The target is an aldehyde-activating protein from Alphaproteobacteria: MLISGQCLCGAVHYRGETEPQFQVKCYCTDCRKSSAAGHAAMMGFAREAIAVSGEVKEFHSRADSGTEVARAFCPICGSGIYSKNAAMPHLIFLRASTLDNPDLFAPQIVVWAARAPSWDPVAKGIQAFSEGPPRG

The starting design is a 74-residue helical minibinder: QSRREKRRRYIRALEEENFEEALRIVLEMAGKDAEQIKENVSKMSEEEKRKFFKSMVFYFFGADYEEALAEEQQ

Predicted starting complex, target first:
Amino acid sequence: MLISGQCLCGAVHYRGETEPQFQVKCYCTDCRKSSAAGHAAMMGFAREAIAVSGEVKEFHSRADSGTEVARAFCPICGSGIYSKNAAMPHLIFLRASTLDNPDLFAPQIVVWAARAPSWDPVAKGIQAFSEGPPRG
Amino acid sequence: QSRREKRRRYIRALEEENFEEALRIVLEMAGKDAEQIKENVSKMSEEEKRKFFKSMVFYFFGADYEEALAEEQQ
């Protein structure tokens, strides 16, 4: 699969030829706020398979699980580009909203569905979990 | 059965593409989501099942499938 995308202004772009490892819609509060939408649509790829060009800025935070998350955005136009999760150090999660072909995004699950705002309902026909990953 | 043992069984089921066993293990952990999962899986093609059950490694065990597979093979 050929993957390419860019920020709104074009200063940051990415490319790869690979299959996604994991595709998810996340309705958690951090994803809602960082996406400027009701949820984040994310495609997980092996980091070495995705070439990112241009300068990004990263915002670092700690998820409720205690895991460090870095969220990269274009410092010129503000577009969210990807995130990196310390629990999955081999993956980069590209924001599907920045794909040149957005129809390549095919999520398997929705997480944190209980937090979906009324104006961004969870679609039918996709497995939705009310919360995030259960604690072990 | 411990969570680590369930993870090991699950990764083996995925490696063997035994989606009936994968579903059984997922349903053991699904709680109130069990009926929805059964219904959704019944509508999936083989390729859709493969992707779905690999994503459950992330959801239920907090790990990437490829990384978890490598750990279980050591």

The site combines strand residues of the target, notably Phe22, Leu91, Ile109 and Val111, with loops around Met88, His90 and Gln108 and a long stretch from Ile126 to Gly136. Binder helix 4 lays Phe52, Met56, Phe58, Tyr59 and Phe60 across this largely nonpolar surface. Helix 3 runs beside target Gln127 and Phe129, while helices 1 and 5 touch the edges.

All structures and binding effects here are computed predictions rather than measurements. Each mutant is made from, and compared with, the best design so far, called the parent.

When you put Y59F into the binder, predicted affinity for the target falls. Tyr59, in helix 4, sits among target Ile109, Val111, Phe129 and Gly132 through Pro134, and hydrogen-bonds to the backbone of Glu131 and Gly132. Phenylalanine keeps the packing and adds target Phe22, but has no hydroxyl for those bonds. That loss probably outweighs the new hydrogen bonds from binder Asp33 to target Ser130.

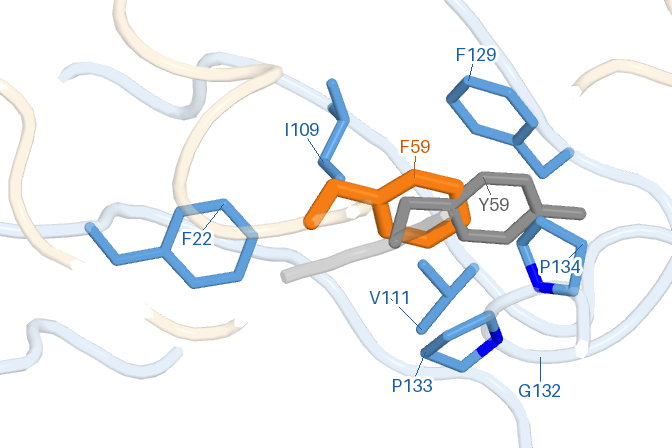
Y59F, with the old side chain gray, the new one orange and target residues blue, including Phe22, Phe129 and Gly132. Here and below, any dashes link polar atoms that lie close in one sampled model; some don't hold up in repeat predictions, and the text doesn't count them.

If D33P is introduced, binding is expected to weaken. Asp33 rests against target Phe129 from helix 3, but the mutant cannot be placed on the target with confidence, so its contacts are unknown. Proline lacks an amide hydrogen and restricts the backbone, which may disturb this helix.

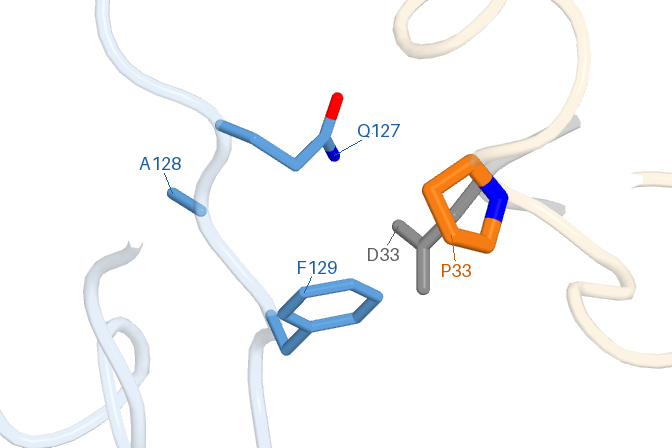
D33P beside target Gln127, Ala128 and Phe129.

Consider F58S, which worsens modelled binding. Phe58 extends from helix 4 onto target Phe22 and Met88, both good partners for an aromatic ring. No reliable bound arrangement emerges for the mutant, though a small polar serine would presumably leave that greasy patch uncovered.

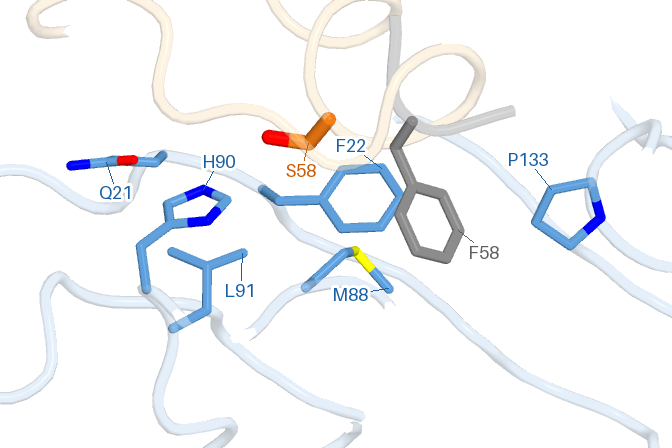
F58S with target Phe22, Met88 and Leu91.

The short version for R3K: likely no change in predicted binding. Arg3 in helix 1 touches target Gly136, whereas lysine only grazes target Arg135. The positive charge is conserved and this peripheral contact seems to matter little, so the parent keeps its arginine.

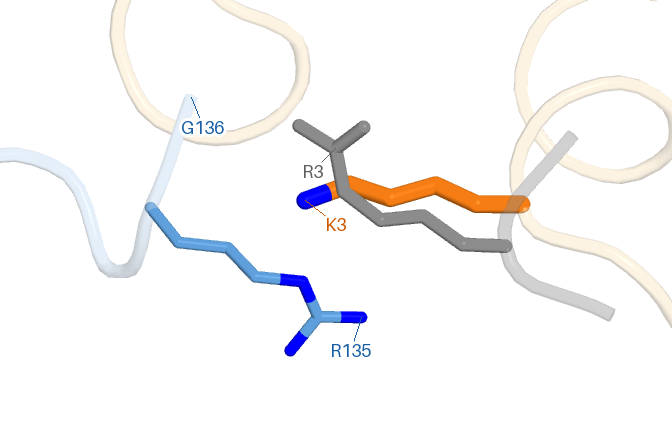
R3K near target Arg135 and Gly136.

With F58L, the complex is predicted to form less readily. Leucine still reaches target Phe22 and Met88 and adds Leu91, while binder Phe52 loses target Ile109. Hydrophobicity alone appears insufficient at position 58, where a flat ring may fit better than a branched chain.

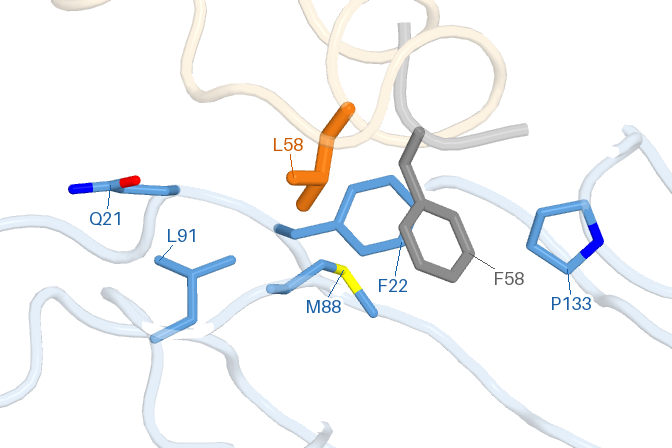
F58L among target Phe22, Met88 and Leu91.

Our calculations indicate that E67T favors complex formation. Glu67 in helix 5 lies against target His90, and threonine does the same, so the contacts do not explain the gain. A shorter, uncharged side chain may simply cost less to immobilize at the rim. This mutant becomes the parent.

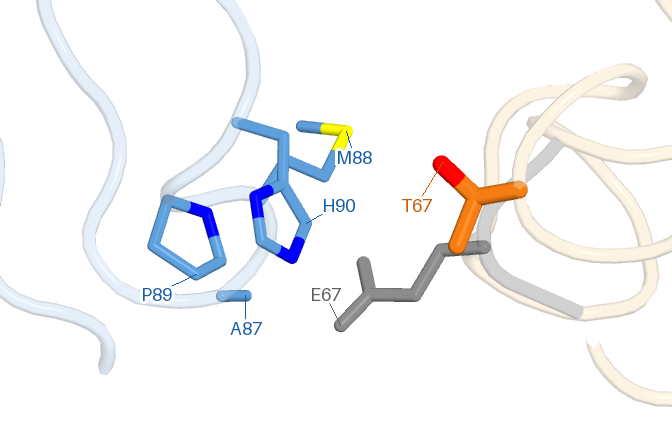
E67T beside the target loop from Ala87 to His90.

When you put Y59W into this parent, computed affinity drops. Tyr59 now hydrogen-bonds to the target backbone at Gly132 alone. Tryptophan retains the surrounding packing and adds target Ile109, but loses that bond, probably because its ring NH cannot stand in for the hydroxyl. A new salt bridge from binder Lys32 to target Glu131 does not rescue it.

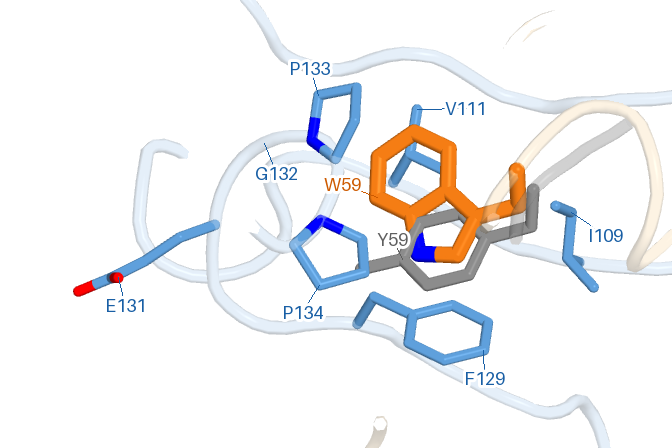
Y59W with target Ile109, Phe129, Glu131 and Gly132.

If D64P is introduced, predicted binding weakens sharply. Asp64, in the loop between helices 4 and 5, touches target Leu91. Proline keeps that contact and adds target Gln21, but binder Gln36, Lys51 and Phe52 lose their packing against target Gln127, Gln108 and Ile109, respectively. Such scattered losses suggest that a stiffened loop changes how the helices sit.

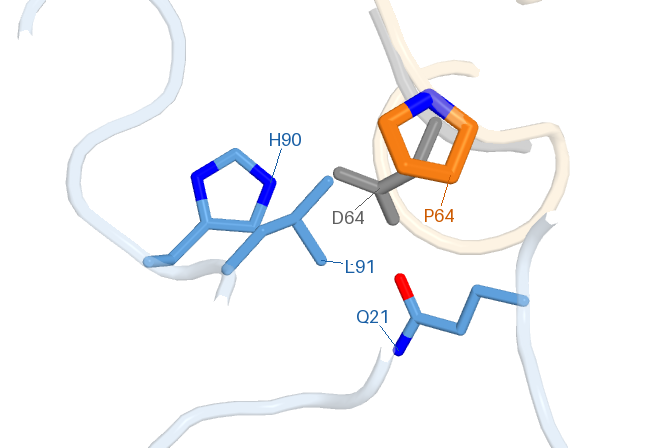
D64P near target Gln21, His90 and Leu91.

Consider M56L, which improves modelled binding. Met56 in helix 4 contacts target Ile109 and Phe129, while leucine contacts only Phe129, so added contact cannot be the reason. Leucine is less flexible and well suited to a helix, and may present a better-ordered surface to the aromatic ring. The substitution joins E67T in the parent.

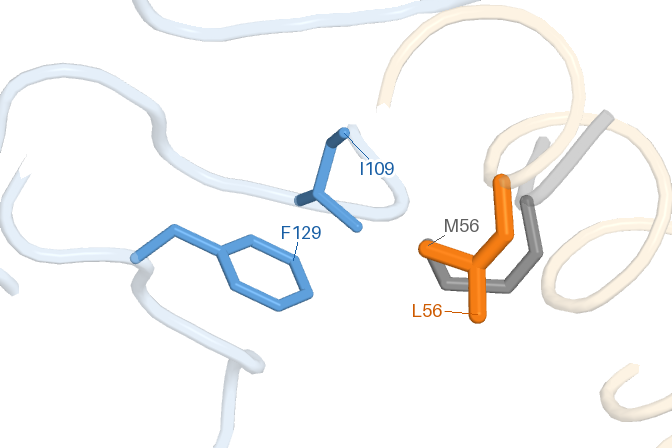
M56L with target Ile109 and Phe129.

The short version for T67V: binding is predicted to be worse. In the current parent, Thr67 hydrogen-bonds to target His90. Valine has nearly the same shape and still touches the histidine, but replaces the hydroxyl with a methyl group, which points to a benefit from polarity at this edge.

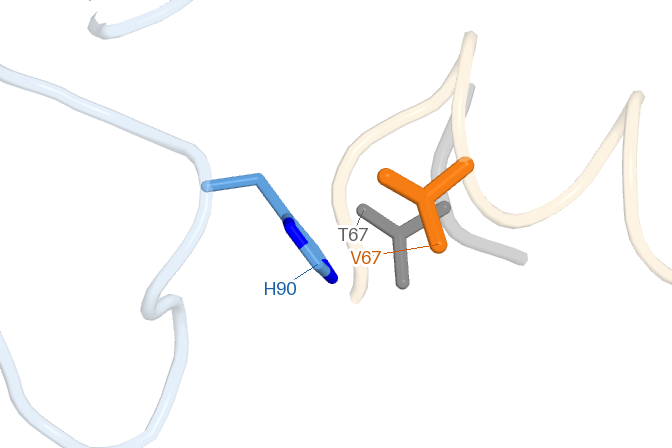
T67V beside target His90.

With F52H, the modelled complex forms far less readily. Phe52 in helix 4 spans target Ile109 and Gln127, and histidine holds only Gln127. Binder Lys51 also leaves target Gln108. The smaller, more polar ring is probably a poor partner for isoleucine, and new polar contacts from binder Lys32 and Asp33 fail to compensate.

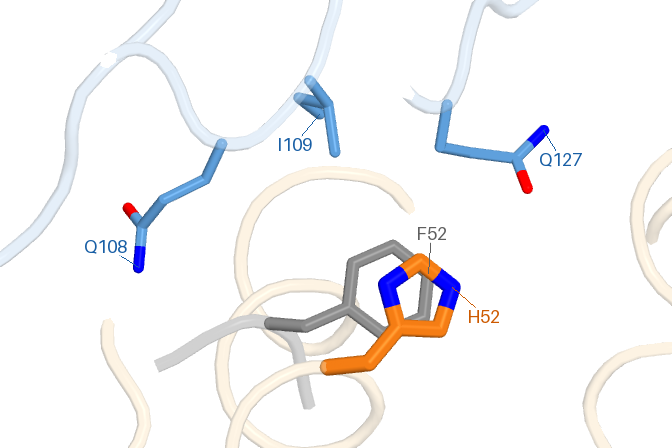
F52H with target Gln108, Ile109 and Gln127.

Our calculations indicate that Y59F, now in the E67T and M56L background, strongly disfavors complex formation. The ring keeps its neighbors and gains target Ile109, but the hydrogen bond to target Gly132 disappears, as does the contact between binder Lys51 and target Gln108. Extra packing again seems a poor exchange for the hydroxyl.

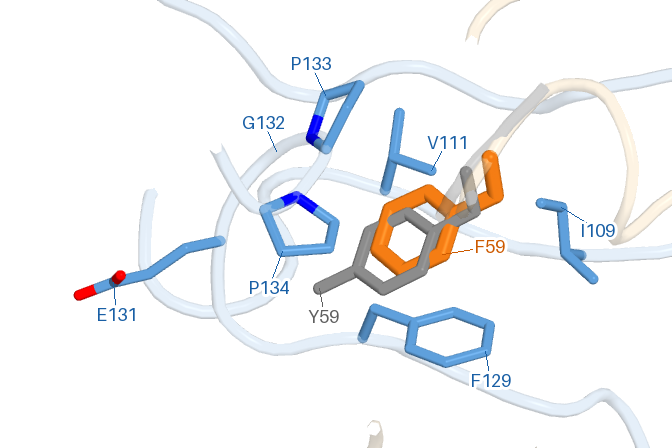
Y59F among target Ile109, Val111, Phe129 and Gly132.

When you put F58L into this same parent, predicted affinity falls steeply. Leucine touches target Leu91 and Phe93 as well as the original partners, Phe22 and Met88, while binder Lys51 loses target Gln108. Touching more residues need not mean fitting better, and the broad aromatic face is plausibly what is missing.

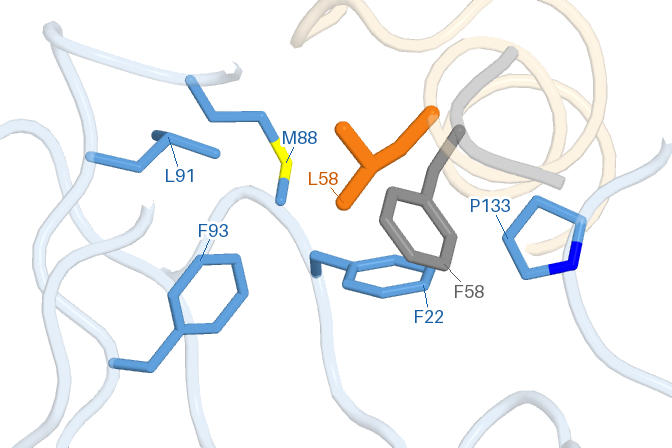
F58L with target Phe22, Met88, Leu91 and Phe93.

If F58V is introduced instead, binding is expected to weaken. Valine keeps target Phe22 but trades Met88 for Leu91. It is probably too short to cover the patch as phenylalanine does, and its beta-branching is also less comfortable in a helix.

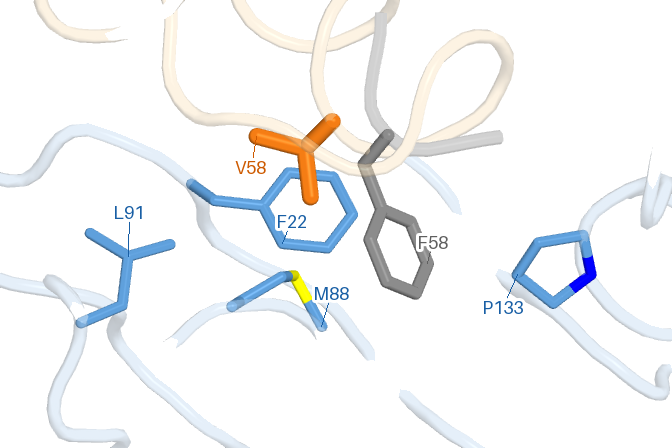
F58V near target Phe22, Met88 and Leu91.

Consider S55A, which strengthens computed binding. Ser55 in helix 4 lies against target Phe22 and Gln108 without hydrogen-bonding to either, and alanine retains only Gln108. The contacts offer no clear reason for the gain, but alanine may steady the helix and avoid the cost of partly burying a hydroxyl. It is carried forward with E67T and M56L.

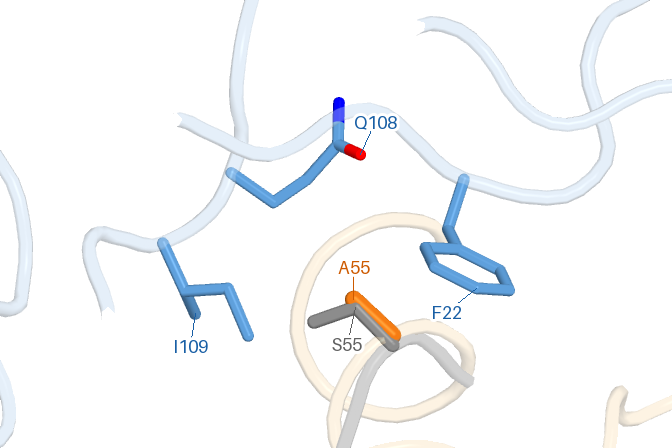
S55A with target Phe22, Gln108 and Ile109.

The short version for F58V in the new parent: weaker predicted binding. Once more valine gives up target Met88 for Leu91 while staying on Phe22, and binder Lys51 parts from target Gln108. Having alanine a turn away does not seem to relax the preference for a ring.

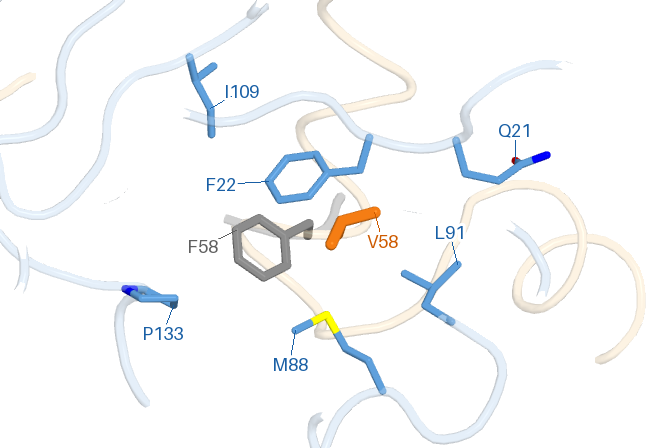
F58V among target Phe22, Met88, Leu91 and Ile109.

With Y59F in this background, the complex is predicted to form less readily. Phenylalanine again gains target Ile109 and loses the bond to the Gly132 backbone. No contacts change elsewhere, making this particularly clean support for the idea that the hydroxyl itself matters.

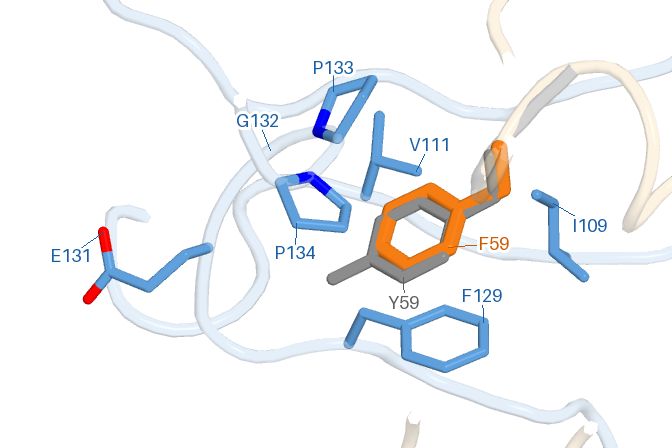
Y59F beside target Ile109, Phe129 and Glu131 through Pro134.

Our calculations indicate that Y59V disfavors complex formation. Valine reaches only target Phe129, giving up Val111, Gly132, Pro133 and Pro134 along with the hydrogen bond. Binder Phe60 picks up a contact with target Phe129, but apparently cannot make up for the missing tyrosine.

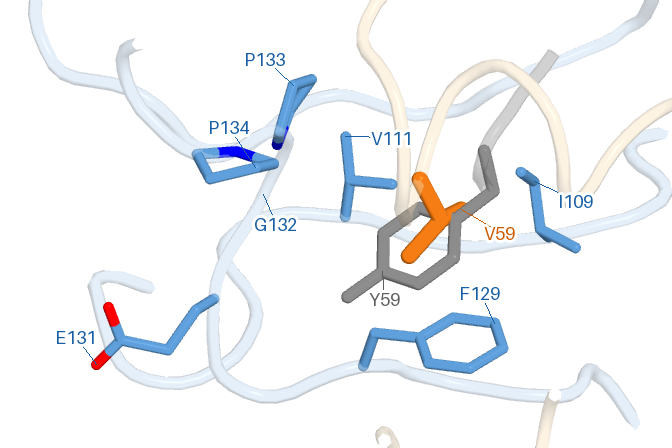
Y59V with target Val111, Phe129 and Gly132 through Pro134.

The best design carries S55A, M56L and E67T, has a confidently modelled interface, and is predicted to bind far better than the starting design: QSRREKRRRYIRALEEENFEEALRIVLEMAGKDAEQIKENVSKMSEEEKRKFFKALVFYFFGADYETALAEEQQ

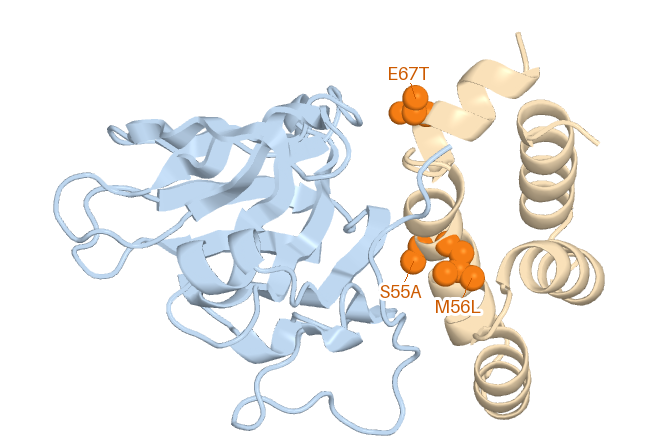
The whole final complex, with the target pale blue, the binder pale orange and binder Ala55, Leu56 and Thr67 as orange spheres.

For this target, the predictions favor an interface built on the aromatic residues of binder helix 4. Phe52 bridges target Ile109 and Gln127, and Phe58 covers target Phe22 and Met88. Tyr59 fits against target Val111, Phe129, Pro133 and Pro134 while hydrogen-bonding to the Gly132 backbone. Alongside them, the backbone of binder Ile37 and binder Asn40 hydrogen-bond to target Gln127, although no mutant tests either position.

The predicted gains come from modest side chains around these anchors: alanine at binder position 55, leucine at 56 against target Phe129, and threonine at 67. Threonine is favored over both glutamate and valine, yet it no longer contacts the target in the final model, so its role remains uncertain. The predictions argue against prolines at 33 and 64, histidine at 52, smaller nonaromatic residues at 58, and replacements at 59 that give up the tyrosine hydroxyl, even when they touch more of the target.